A nanobody against a putative pterin-4-alpha-carbinolamine dehydratase

The surface that the nanobody covered on this putative pterin-4-alpha-carbinolamine dehydratase was formed by two helices, one near each end of the chain, and their adjoining loops. Small alanines and nonpolar leucines lay there among the charged side chains of arginine, lysine, glutamate and aspartate.

Target sequence: MSGILAPEELTEALKRLPGWSGDGEGIERTAELPGFATAIAVVDRVAAIAEQLDHHPDIDIRWRTLTFRCSTHSAGGVTARDLDLAARIEEVLAGVS

Starting nanobody: EVQLVESGGGTVQPGGSLRLSCEVSGTDFSSNPVGWDRQAPGKQRELVATIFGSSTTYYADSVKGRFAISRDKDKNTVYLEMNNLKPEDTAVYYCDVFELDLDDLSVTFSWGQGTQVTVSS

Residues are numbered sequentially along each chain, without an antibody numbering scheme. All structures and binding effects described here came from computation, not experiment. Each trial mutated the nanobody and was compared with the working design, the best obtained up to that point.

Trial 1. D96Y, in CDR3, raised predicted affinity and gave a new working design. The aspartate had formed a salt bridge with the target's R16, whereas the tyrosine packed against that arginine. Binder F109 gained contacts with target E12 and A13, although L47 and L102 each lost an interaction. An aromatic ring can lie against arginine without the cost of desolvating a carboxylate, which may have suited this setting.

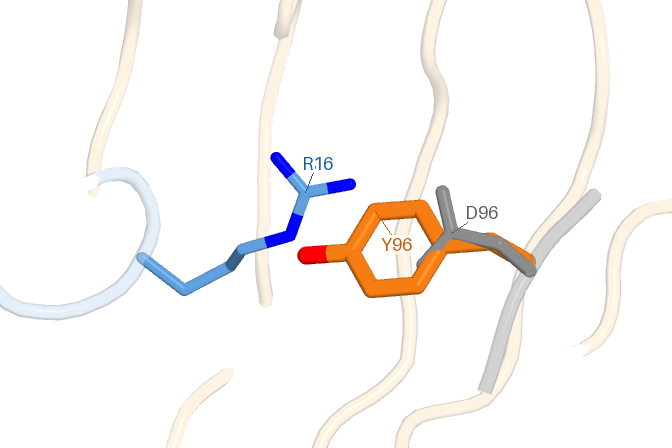
D96Y beside target R16, with the old side chain in gray, the new one in orange and target residues in blue. Throughout, dashed lines are the polar contacts of just the one model drawn; the discussion ignores those that don't recur across predictions.

Trial 2. Y58L in CDR2, with Y96W and L102M in CDR3, was inferior by the score. L58 still touched the target's P18 but could not make the tyrosine's hydrogen bond to target E90. W96 kept the packing on target R16, and M102 kept that on A80, R81 and D84. The missing bond was the only evident loss, but any of the three mutations could have been responsible.

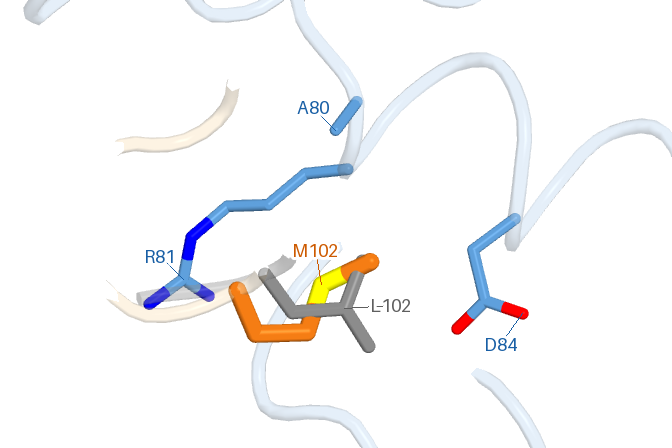
L102M with target A80, R81 and D84.

Trial 3. Three CDR3 mutations, F98S, D104S and L105N, left predicted affinity about level and were not retained. S98 gave up the ring's packing on target A13 and L83, while position 104 remained at the fringe. N105 preserved the leucine's contacts, including a main-chain hydrogen bond with target A80, and added a bond to target R81. Polar gains may have offset the lost nonpolar contact.

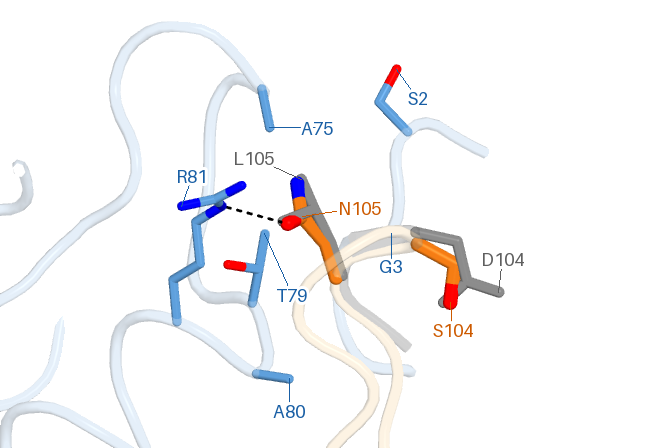
L105N and D104S near target G3, T79, A80 and R81.

Trial 4. With Y58F and the CDR3 mutation F109Y, predicted affinity fell sharply. One hydroxyl was removed and another added. F58 kept its contact with target P18 but lost the hydrogen bond to E90. Y109 bonded to the backbone of target E9 and A13, but no longer packed on A13 or R16. The new hydroxyl may have pulled the ring from a favorable seat, though its effect was not isolated.

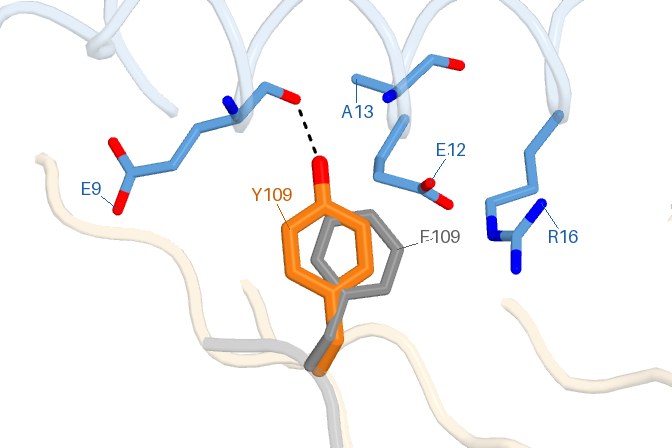
F109Y with target E9, E12, A13 and R16.

Trial 5. S54E, in CDR2, made little difference to the score and was set aside. Serine had hydrogen-bonded to the target's E91 through both its backbone and its side chain, and glutamate kept only the backbone bond. Neither that loss nor the nearby like charge carried a clear penalty, suggesting that this side chain contributed little.

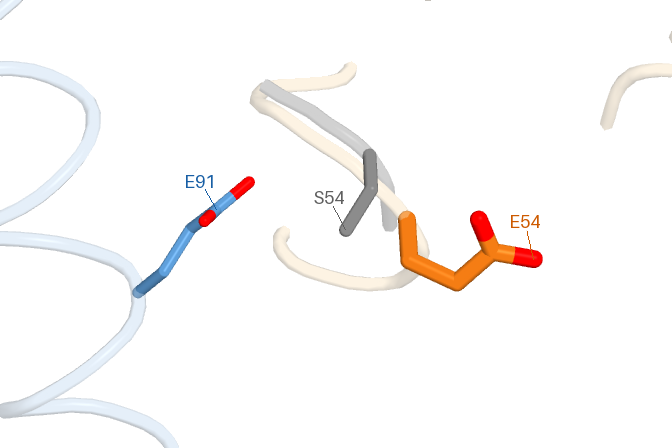
S54E beside target E91.

Trial 6. P33I in CDR1 and F98L in CDR3 produced a design superior by the score, and both were carried forward. Proline had made no steady contact, while isoleucine just reached target R16, L17 and A87. L98 held on to target A13 but released L83, which binder V107 now contacted. Binder T56 also met target E91, as S54 lost its backbone bond there. The nonpolar side chains may have fitted together better, but the credit could not be divided.

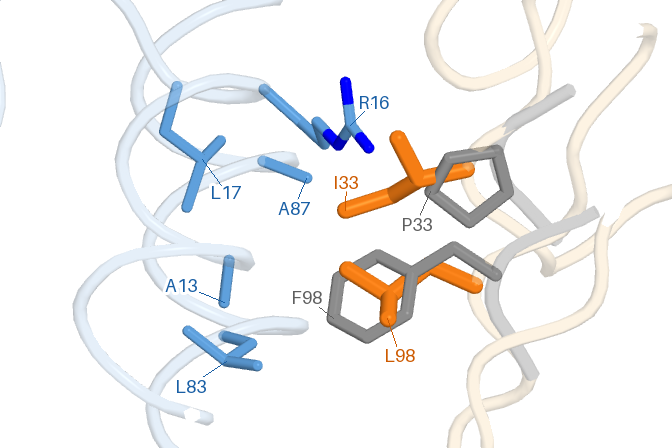
F98L and P33I with target A13, R16, L17, L83 and A87.

Trial 7. Predicted affinity fell when CDR2 received G53L, S54L and Y58W. The two leucines added contacts, L53 with target A87 and R88 and L54 with target E91. W58 stayed on target P18 but lost both packing and hydrogen bonding to E90, and the salt bridge from binder R45 to target E12 disappeared. The extra bulk may have shifted the binder, and the added contacts brought no net benefit.

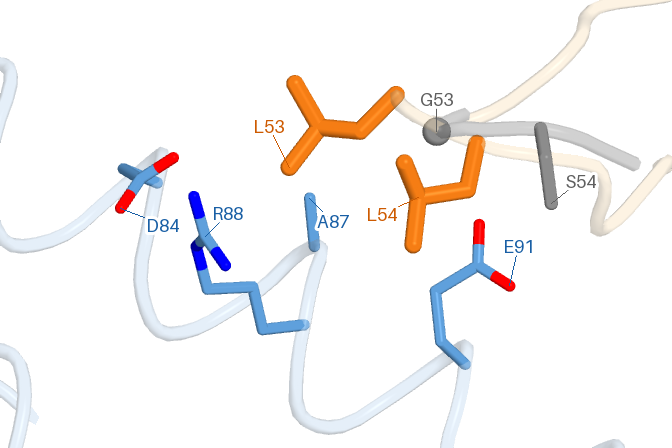
G53L and S54L with target D84, A87, R88 and E91.

Trial 8. Y58H alone scored about the same as the working design, which kept its tyrosine. Histidine maintained the contact with target P18 and lost both interactions with E90, while binder L47 gained packing on target R16. The bond to E90 therefore appeared dispensable here, which weakened it as an explanation for trials 2, 4 and 7.

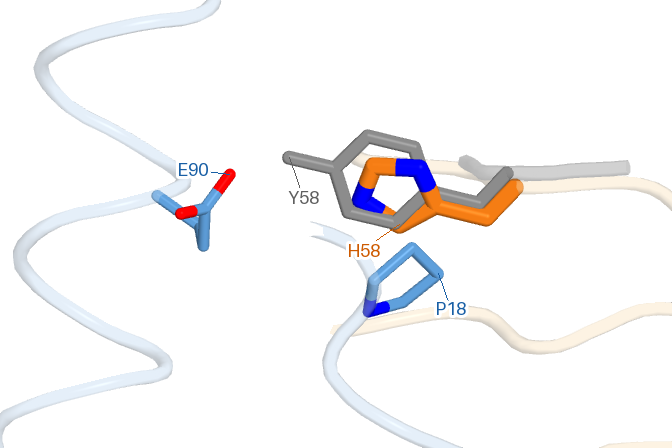
Y58H with target P18 and E90.

Trial 9. The CDR3 combination Y96W, L102R and L105R proved inferior by the score. W96 packed on target R16 as tyrosine had. R102 formed a salt bridge with target D84, but abandoned the leucine's packing on A80 and R81 and came close to target R88. R105 gained a hydrogen bond to target S74 while lying near R81. Binder R45 also lost its salt bridge to target E12. Repulsion from the target's arginines plausibly outweighed the new polar bonds.

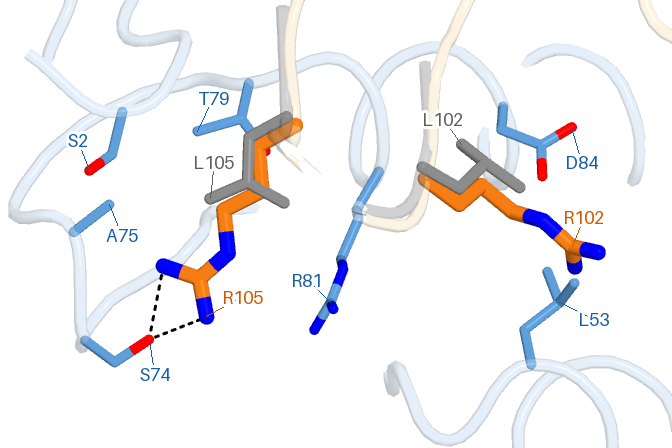
L105R and L102R near target S74, T79, R81 and D84.

Trial 10. F52I in CDR2, together with L105G and V107I in CDR3, raised predicted affinity, and all three entered the working design. Position 52 exchanged target R16, L17 and E90 for A87 and E91. G105 shed the leucine's packing on target T79 and R81 but kept the main-chain bond with A80, which needed no side chain. I107 added target E9 to the valine's contacts with L5, A80 and L83. Fuller packing beside a more pliable loop was one possible reason, though no mutation was tested alone.

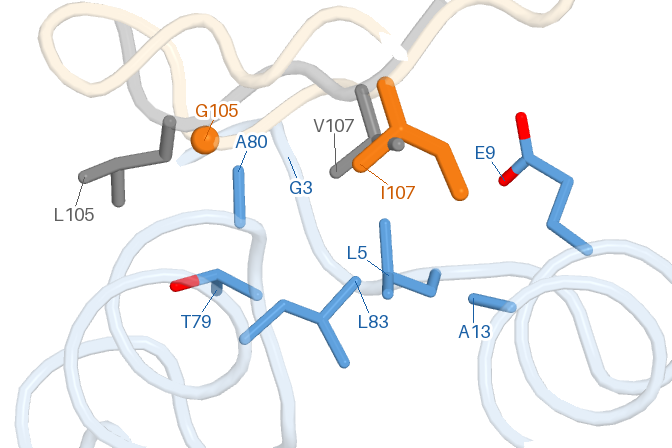
V107I and L105G near target L5, E9, T79, A80 and L83.

Trial 11. T50Y, in CDR2, lowered predicted affinity. Threonine had only grazed the target's R16, whereas tyrosine packed on both R16 and P18, and further contacts appeared elsewhere. These gains did not explain the decline. The large ring may have crowded an arginine already approached by binder D37, L47, Y96 and F109.

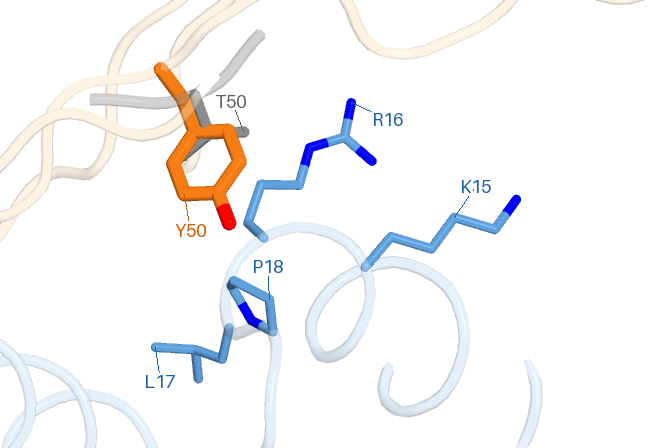
T50Y with target K15, R16, L17 and P18.

Trial 12. F29V in CDR1, Y58S in CDR2 and D104T in CDR3 left the score essentially unchanged and were not adopted. Neither residue at binder position 29 made steady contact, and T104, like the aspartate, merely brushed the target. Even the small S58 still touched target P18, suggesting that a ring was not required there. New hydrogen bonds from binder S54 to target E91 brought no net gain.

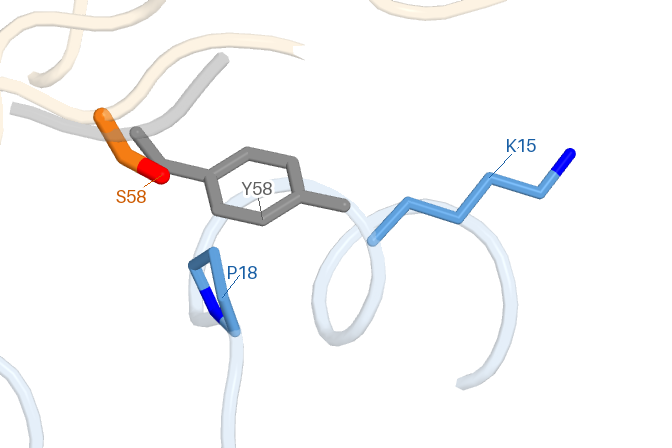
Y58S with target K15 and P18.

Trial 13. Predicted affinity held roughly steady with T56V and Y58S in CDR2 and Y96D in CDR3, so the working design stood. V56 stayed on target E90 and traded A94 for E91, while S58 again met P18. D96 restored the original salt bridge to target R16, and binder I33 and L98 now packed on that arginine too. Both positions had been mutated since trial 1, so the advantage of tyrosine may have depended on its neighbors.

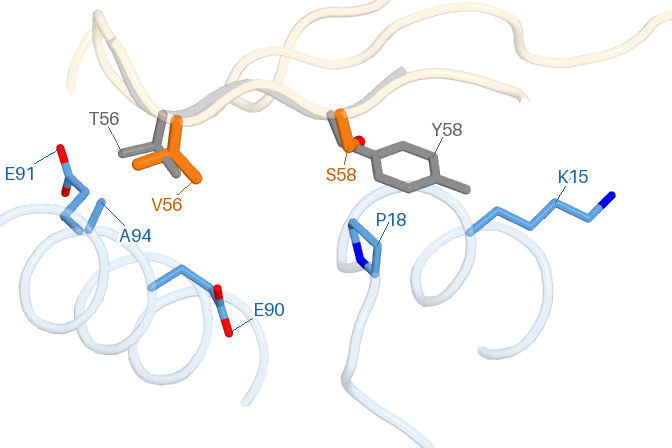
T56V and Y58S with target K15, P18, E90, E91 and A94.

Trial 14. S55R in CDR2, with Y96D and D101N in CDR3, was neither clearly superior nor inferior by the score, and none was kept. Position 55 made no steady contact in either form, and position 101 only skimmed target A80. D96 again replaced packing on target R16 with a salt bridge, and binder L98 again reached that arginine. This supported the view that either kind of partner could now serve.

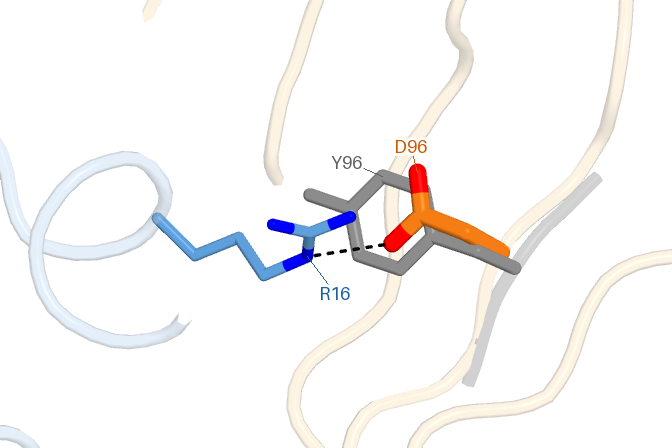
Y96D beside target R16.

Trial 15. T56R in CDR2, combined with G105S and F109H in CDR3, caused predicted affinity to fall. R56 kept the threonine's packing and gained a salt bridge with target E90, but approached the target's R29. S105 preserved the main-chain bond and added contact with target T79. H109 bonded to the backbone of target E9 and, like Y109 earlier, lost R16. Charge repulsion or the more polar ring could each have contributed.

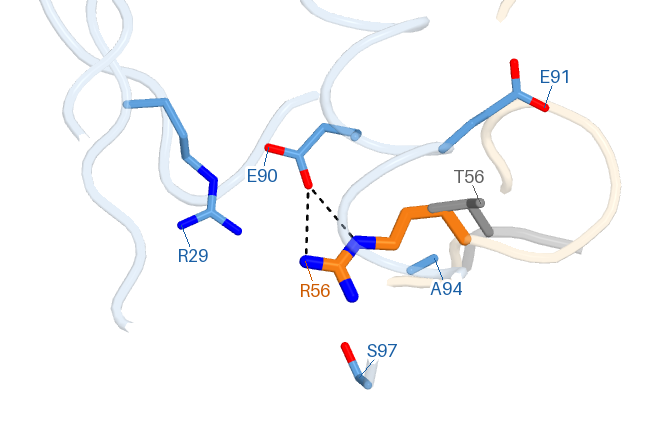
T56R with target R29, E90, E91 and A94.

Trial 16. L98R, D104S and F109I, all in CDR3, were far inferior by the score. R98 left target A13 and scarcely reached L83, while S104 remained peripheral. I109 kept only target E12 of the phenylalanine's three partners, losing A13 and R16. Both side chains that had covered A13 thus withdrew, and a positive charge was introduced in the region of R16. Either change could have accounted for the large drop.

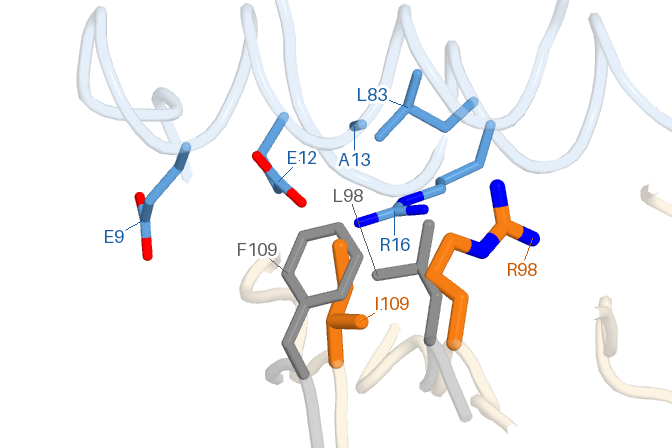
F109I and L98R with target E9, E12, A13, R16 and L83.

The best design overall was that of trial 10, carrying P33I, F52I, D96Y, F98L, L105G and V107I. Its predicted affinity was far above that of the starting nanobody, and its interface was modelled with confidence.

Final nanobody: EVQLVESGGGTVQPGGSLRLSCEVSGTDFSSNIVGWDRQAPGKQRELVATIIGSSTTYYADSVKGRFAISRDKDKNTVYLEMNNLKPEDTAVYYCYVLELDLDDGSITFSWGQGTQVTVSS

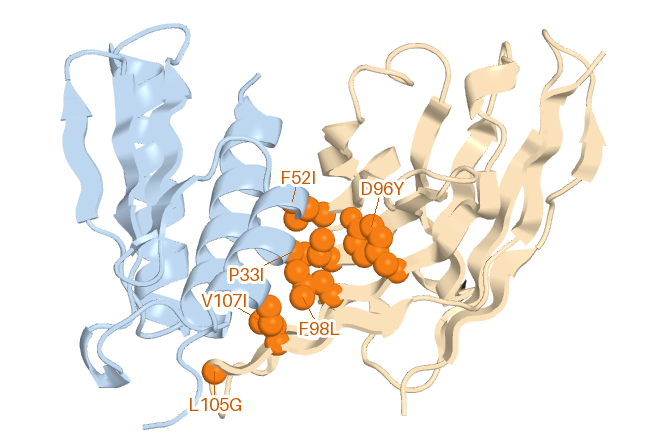
The final complex, with the target in pale blue, the binder in pale orange and the side chains that differ from the start as orange spheres.

The predictions favored a largely nonpolar CDR3 laid across both target helices. Binder L98 and F109 covered target A13, I107 met L5, E9, A80 and L83, and L100 and L102 spanned A80, R81, L83 and D84. Every replacement of F109 lost contact with target R16 and accompanied a decline, although always alongside other mutations. Position 105 supplied a main-chain bond to target A80, for which glycine sufficed.

Target R16 was held by a salt bridge from framework D37 and by packing from L47, Y96 and F109. Tyrosine at 96 was favored initially, though aspartate was later tolerated. In CDR2, I52 and T56 provided modest-sized side chains against the target's last helix, and position 58 accepted tyrosine, histidine or serine beside target P18.

The predictions disfavored tyrosine at 50 and, less certainly because the mutations came in groups, added bulk at 53 and 54, tryptophan at 96, and leucine, phenylalanine or tryptophan at 58. Arginine at 56, 98, 102 or 105 appeared only in inferior designs. On this surface, where acidic residues had basic neighbors, the predictions favored well-fitted nonpolar packing over additional salt bridges.